# Design review: a nanobody against a DUF1858 protein

The target is a DUF1858 domain-containing protein from Calditrichota, and the sequence may represent just one domain of it. Its binding site combines an acidic helix with neighbouring loops that expose hydrophobic side chains. All structures and binding outcomes here come from computation, and none is measured.

Target sequence: MKKQYNSTKKGYTMKITANMLIEDIVEQFPETIRPMQEMGVQCMVCGEPVWGTLEEKVKEKGMDNLEEIVQRLNDVVKNKEHVTEKGI

Starting nanobody: QVQLVESGGGLVQAGDSLRLACAASGITFGITAMGWFRQAPGKEREYIARITALDGTAYYADSVKGRYTISRDNAKNTAYLQMNSLKPEDTANYYCAARELGAEVSPKNIWDYWGQGTQVTVSS

Co-folded model of the target and the binder:
Amino acid sequence: MKKQYNSTKKGYTMKITANMLIEDIVEQFPETIRPMQEMGVQCMVCGEPVWGTLEEKVKEKGMDNLEEIVQRLNDVVKNKEHVTEKGI
Amino acid sequence: QVQLVESGGGLVQAGDSLRLACAASGITFGITAMGWFRQAPGKEREYIARITALDGTAYYADSVKGRYTISRDNAKNTAYLQMNSLKPEDTANYYCAARELGAEVSPKNIWDYWGQGTQVTVSS
């Protein structure tokens, strides 16, 4: 397993931080796409992830609740169900 | 320790094709996004292409769309850049770069690891 970052099961940190790229977040945790959009964070344009970090996109919208957004996204992925079609 | 080693550069004529390779070691390649950049003499380094870690989705800068193809072979821990219809203005030192999926980044340092570059020279 990688040191401080966890692609799936490491229990040491939040899975999502403000300084991660949107494209990495949505690639790793596609279930975050809808919650991001509901909170007003644009993460997809024309079927492609936007370029930039979560922090950058939150700030571009003039939002000042970055910590709450990060916490909400981590709550979403904490409750993730097993994905059996990746099923190998 | 992570190493990225580019290869495949050289002197070619306008209209030719060339394939660059970037061999990675000391990294978990299956969770690593790869990118290609170039730097011509007297110019700033230019983004060219990137390929995502999991799905292998490719993205390109407008300047090379339709002529370049980025790909990856996870069994060989290698990313490739196929360059077609080369022009003299493609002459540059070409660098690969890598970022592990989920890495924290800063706006000025998106890519954690860089190769030393391979020179491509396109004569008219």

Numbering runs sequentially along each chain, without an antibody scheme. Initially, the binder's CDR2 loop meets target Glu23, Glu27, Glu48 and Trp51, while CDR3 reaches from the helix across Leu21 to Thr17 and Asn19. Each variant is compared with the parent sequence, meaning the best design up to that point.

## CDR2 and CDR3 at the acidic helix

The first replacement, p.Glu100Arg, changes a CDR3 residue with no steady target contact. With it, the modelled complex seems more tightly bound, and this variant becomes the parent sequence. Arg100 only grazes target Asp24, but binder Leu101 gains packing against target Glu27, and the backbone of binder Gly102 hydrogen-bonds to Asp24. Reversing a negative charge probably helps the loop settle against this acidic surface.

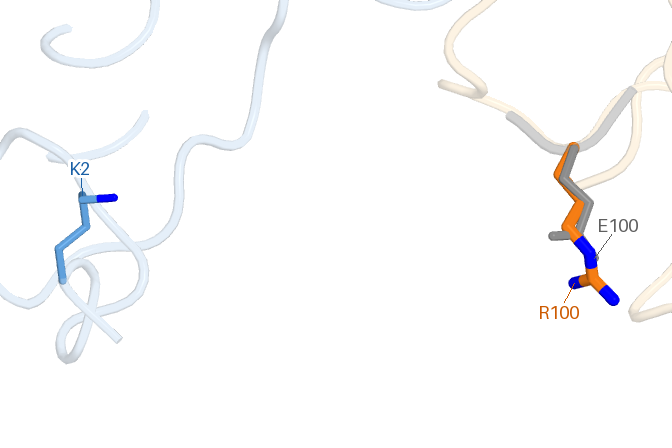
Close-up of p.Glu100Arg with target Lys2, showing the old side chain in gray, the new one in orange and the target residue in blue. In every panel, a dashed line is a polar contact in that particular model; the text counts only contacts that most of the models share.

Next door, p.Leu101Ala shortens a side chain that rests on target Asp24, Glu27 and Gln28. The prediction is a large regression from the parent sequence, with no reliable binding pose. Alanine is probably too small to cover the helix as leucine does.

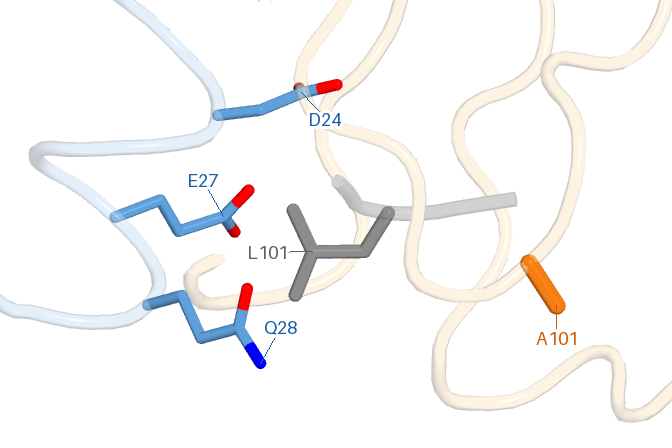
The p.Leu101Ala variant laid onto the parent pose, with target Asp24, Glu27 and Gln28.

In CDR2, p.Asp55Lys replaces a residue whose backbone hydrogen-bonds to target Glu27 while its negative side chain lies close to that same glutamate. This binder is predicted to stick better than the parent sequence, and Lys55 is carried forward. The backbone bond remains and no salt bridge appears, so relief of repulsion is the likely benefit.

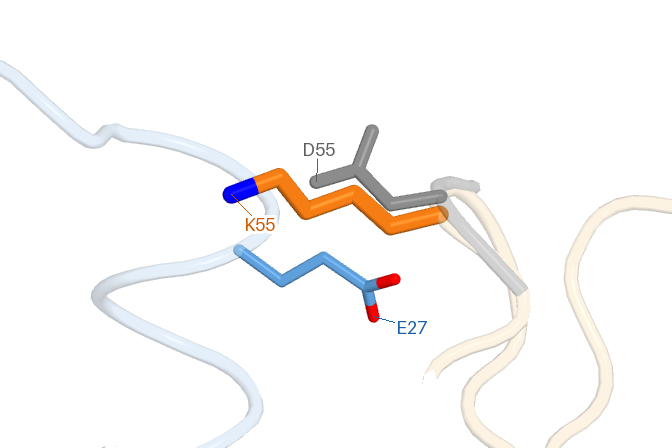
Close-up of p.Asp55Lys with target Glu27.

The variant p.Arg99Ser + p.Val105Thr alters two CDR3 contacts. Arg99 forms salt bridges with target Glu23 and Asp24, Val105 shares a backbone hydrogen bond with target Asn19, and both lie against target Leu21. The pair strongly disfavors computed binding and leaves the pose uncertain. Serine gives up the charge and threonine puts a hydroxyl at a hydrophobic contact, but this variant cannot separate their effects.

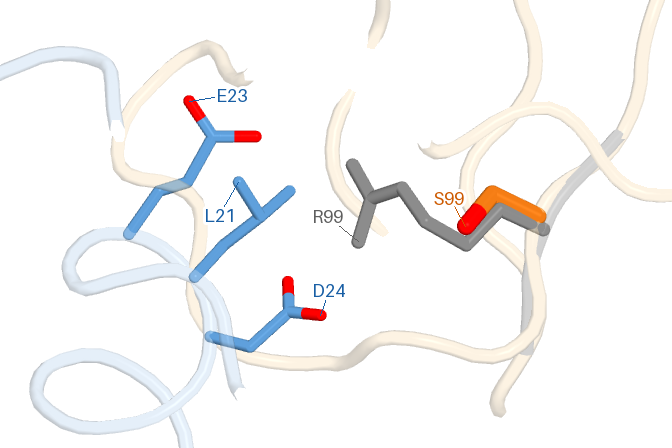
The p.Arg99Ser replacement laid onto the parent pose, with target Leu21, Glu23 and Asp24.

## CDR1 and the edge of the site

Neither CDR1 residue changed in p.Gly30Ser + p.Ile31Leu touches the target steadily. When both replacements are introduced, the predicted complex is tighter, and both join the parent sequence. Ser30 makes no lasting contact, whereas Leu31 packs against Val83, Thr84 and Glu85 in the target's C-terminal tail. Binder Pro107 loses contact with target Glu56. The added tail packing plausibly explains the gain, although neither replacement is tested alone.

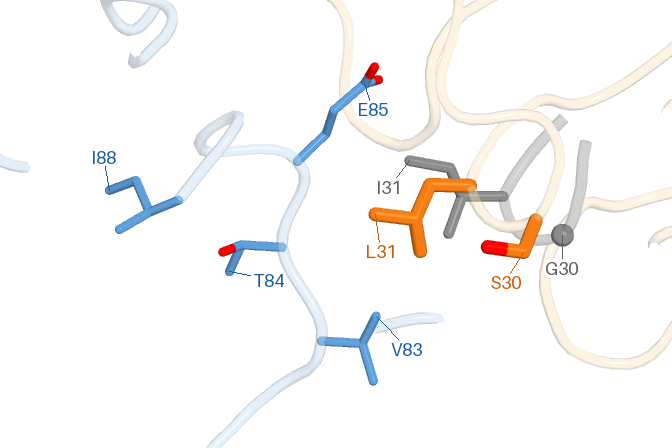
Close-up of p.Gly30Ser + p.Ile31Leu with target Val83, Thr84, Glu85 and Ile88.

Nearby, p.Thr28Asn changes a residue that brushes target Glu85. The modelled complex seems about as tightly bound, so Thr28 stays. Asparagine makes the same glancing contact, suggesting that either small polar residue serves. Binder Pro107 regains target Glu56, while binder Arg100 loses the packing it has on target Glu85 in the parent sequence.

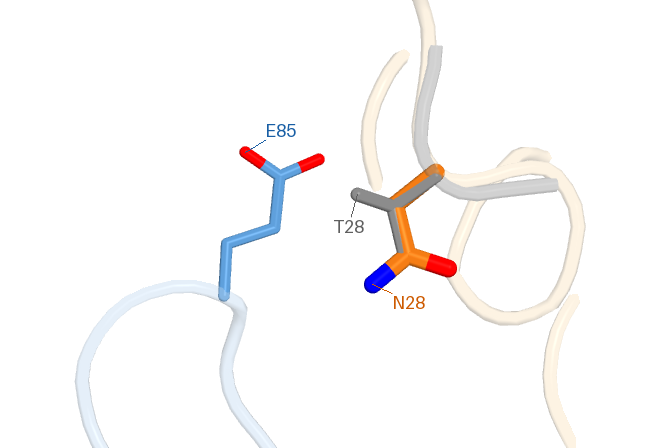
Close-up of p.Thr28Asn with target Glu85.

## CDR2 around target Glu27

The variant p.Thr52His + p.Lys55Tyr changes two hydrogen-bonding partners of target Glu27, with Thr52 also resting on target Glu23. The computed result is a large step back from the parent sequence. His52 packs on both glutamates and hydrogen-bonds to target Asp24 and Glu27, and Tyr55 lies against Glu27. However, the backbone bonds from binder positions 54 and 55 to Glu27 disappear, and binder Tyr59 trades its hydrogen bond with target Glu48 for packing on Pro49. The two rings may distort the loop's fit, and the lost positive charge may add to the cost.

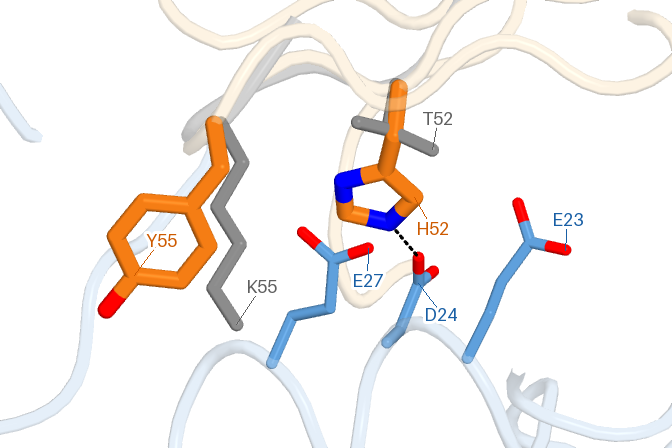
Close-up of p.Thr52His + p.Lys55Tyr with target Glu23, Asp24 and Glu27.

## Along CDR3

The replacement p.Trp111Tyr affects a residue with no stable target contact. This binder is expected to stick about as well as the parent sequence, and Trp111 is retained. Tyrosine also stays clear of the target, which probably explains the tolerance.

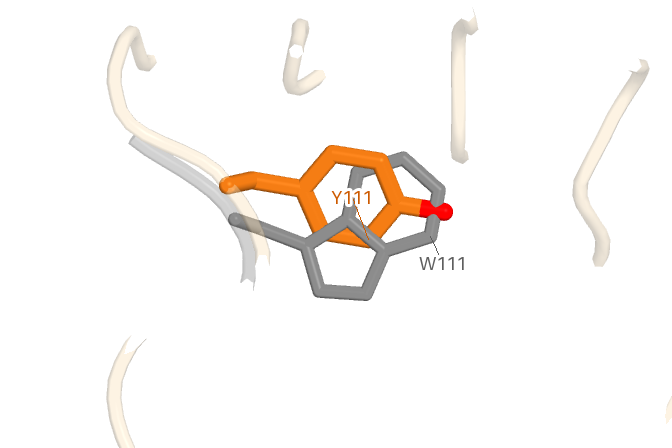
Close-up of p.Trp111Tyr, with no target residue near enough to draw.

With p.Lys108Asp, the charge is reversed at another position lacking steady contact. Its predicted influence on binding is neutral, and it is not adopted. Asp108 finds no partner, while binder Pro107 picks up target Glu56 and binder Arg100 loses its packing on target Glu85. The effect of charge seems to depend on location.

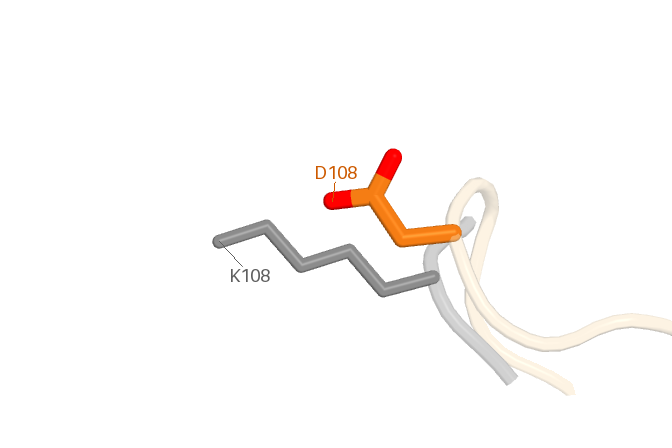
Close-up of p.Lys108Asp, with no target residue near enough to draw.

The replacement p.Arg99Asn changes only the arginine that lies on target Leu21 and pairs with Glu23 and Asp24. When it is introduced, the computed complex is far weaker and has no dependable pose. A short, neutral amide presumably cannot match arginine's reach or charge.

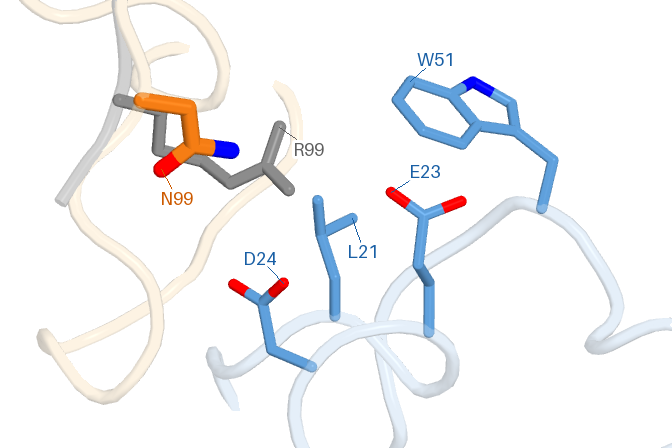
The p.Arg99Asn variant laid onto the parent pose, with target Leu21, Glu23, Asp24 and Trp51.

## The target's tail and flanking loops

In p.Leu31Phe + p.Tyr59Met, the old leucine packs on target Val83, Thr84 and Glu85, and the old tyrosine hydrogen-bonds to target Glu48. The modelled complex seems just as tightly bound, so the parent sequence stands. Phe31 covers the same tail residues, and Met59 packs on target Glu48 and Pro49. Binder Thr28 gains a hydrogen bond to target Glu85, while binder Thr52 and Arg100 lose packing on target Glu23 and Glu85, respectively. Both replacements appear tolerated, though opposing effects could cancel.

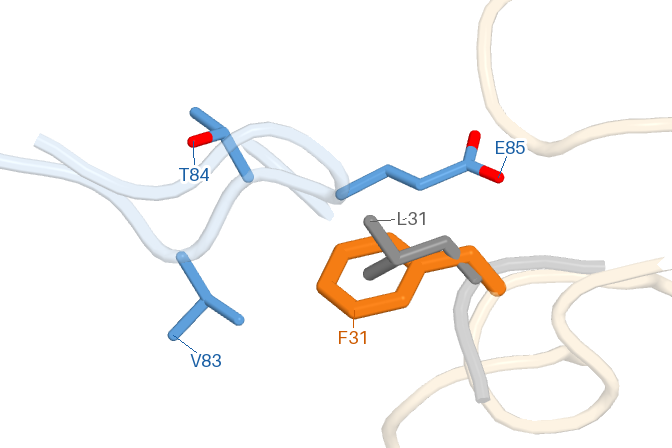
Close-up of p.Leu31Phe with target Val83, Thr84 and Glu85.

The variant p.Leu31Gln + p.Leu101Phe replaces the leucine on the tail and the one now resting on target Asp24 and Gln28. The prediction is a regression from the parent sequence. Gln31 has no steady contact, while Phe101 covers target Asp24, Glu27 and Gln28. CDR2 gains contacts around target Glu27 and Gln28, but the binder loses Thr52's packing on Glu23, Tyr59's bond to Glu48 and Arg100's packing on Glu85. A polar residue releasing the tail is a plausible cause, though phenylalanine may contribute.

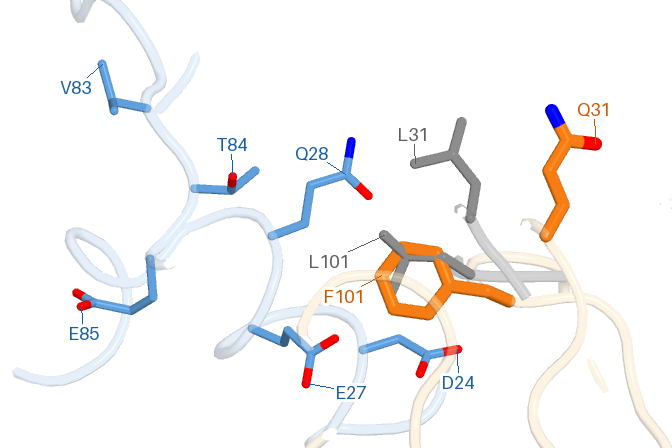
Close-up of p.Leu31Gln + p.Leu101Phe with target Asp24, Glu27, Gln28, Val83, Thr84 and Glu85.

## CDR3 and its surroundings

In p.Arg100Ile + p.Glu104Thr, the outgoing arginine packs against target Glu85 and forms a salt bridge with it. The outgoing glutamate hydrogen-bonds to target Thr17 and rests on Thr17 and Asn19. This binder is predicted to stick far worse than the parent sequence. Neither new residue holds a contact, and the pose shifts. Binder Tyr47 meets target Trp51 and CDR2 gains packing on Glu27, but contacts with target Val83, Glu48 and Gln28 are lost. Both shorter side chains probably fail to reach their former partners.

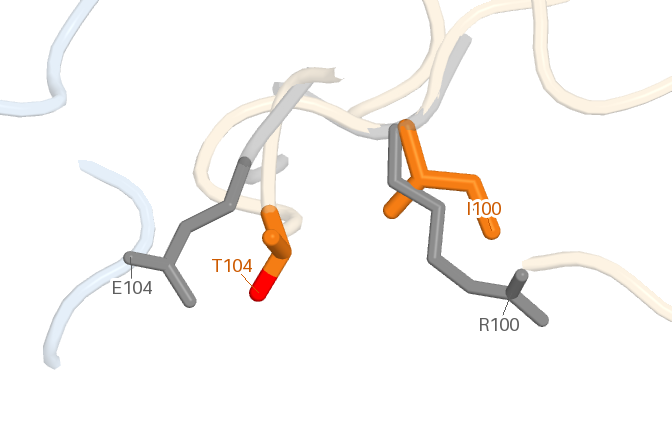
Close-up of p.Arg100Ile + p.Glu104Thr, with the old binder laid onto the new pose and no target residue near enough to draw.

The variant p.Leu54Ile + p.Arg100Leu changes that same arginine along with a CDR2 leucine that packs on target Glu27 and bonds to it through the backbone. Together they disfavor computed binding. Ile54 preserves both contacts, whereas Leu100 leaves target Glu85 and merely skims Asp24. Loss of positive charge fits all the results at position 100, although an effect of isoleucine cannot be excluded.

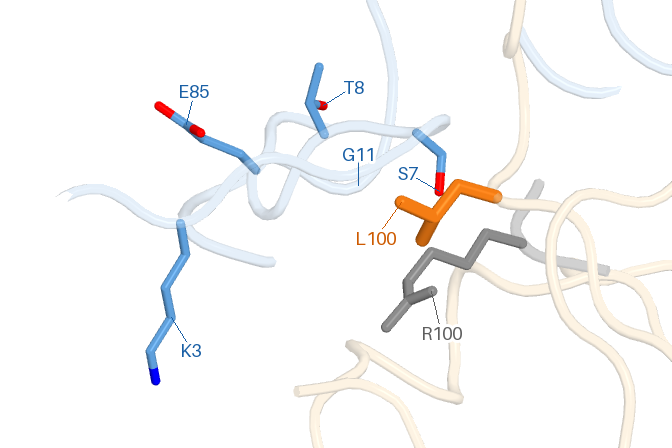
Close-up of p.Arg100Leu with target Lys3, Ser7, Thr8, Gly11 and Glu85.

The replacement p.Arg99Thr revisits the residue contacting target Leu21, Glu23 and Asp24. The predicted complex is much weaker, and no pose can be assigned confidently. Like serine and asparagine, threonine is short and uncharged, which points again to the lost salt bridges and packing.

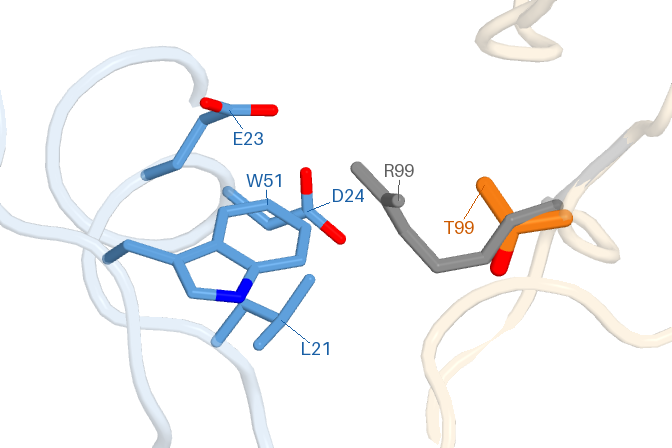
The p.Arg99Thr variant laid onto the parent pose, with target Leu21, Glu23, Asp24 and Trp51.

The variant p.Asn109Gln + p.Asp112His changes two CDR3 residues that lack steady target contacts. The modelled complex seems more tightly bound, and both are kept. Neither new residue engages the target, and binder Arg100 loses its packing on target Glu85, so contacts do not explain the gain. Removing a negative charge may help.

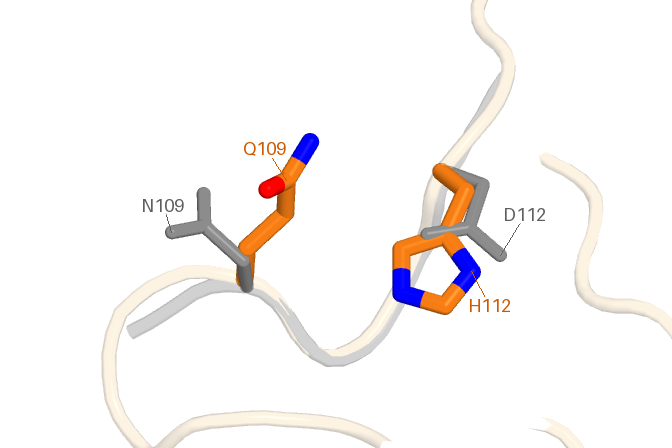
Close-up of p.Asn109Gln + p.Asp112His, with no target residue near enough to draw.

## The resulting interface

The best design carries p.Gly30Ser + p.Ile31Leu + p.Asp55Lys + p.Glu100Arg + p.Asn109Gln + p.Asp112His. It is predicted to bind far better than the starting nanobody, with a confidently modelled interface.

Final sequence: QVQLVESGGGLVQAGDSLRLACAASGITFSLTAMGWFRQAPGKEREYIARITALKGTAYYADSVKGRYTISRDNAKNTAYLQMNSLKPEDTANYYCAARRLGAEVSPKQIWHYWGQGTQVTVSS

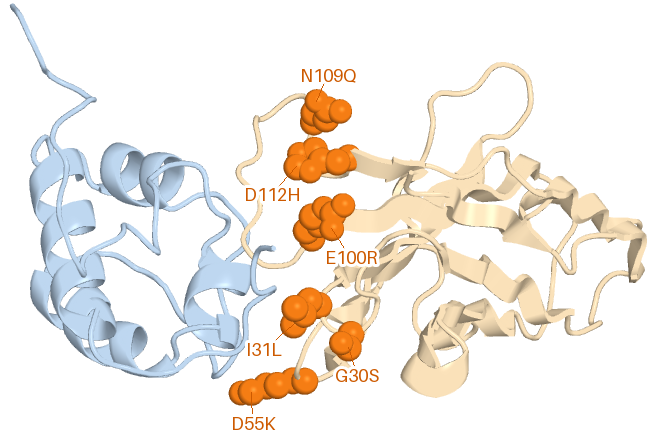
The whole final complex, with the target in pale blue, the binder in pale orange and side chains that differ from the start as orange spheres.

The predictions favor a binder that complements the target's acidic helix. That means Arg99 pairing with target Glu23 and Asp24, a leucine-sized residue at 101 covering the helix, and positive rather than negative side chains at 55 and 100. CDR2 should keep its hydrogen bonds to target Glu27 through Thr52 and the backbone at 54 and 55. At binder position 31, leucine or phenylalanine suits the target's tail.

Binder Arg50 on target Glu23 and Trp51, Glu104 on Thr17, Val105 on Asn19 and Leu21, and Ile110 on Leu21 and Trp51 complete the modelled core, though none is tested alone. The predictions argue against short neutral residues at 99 and alanine at 101. On the less direct evidence of paired replacements, they also discourage rings at both 52 and 55, glutamine at 31, aliphatic residues at 100 and a shorter side chain at 104.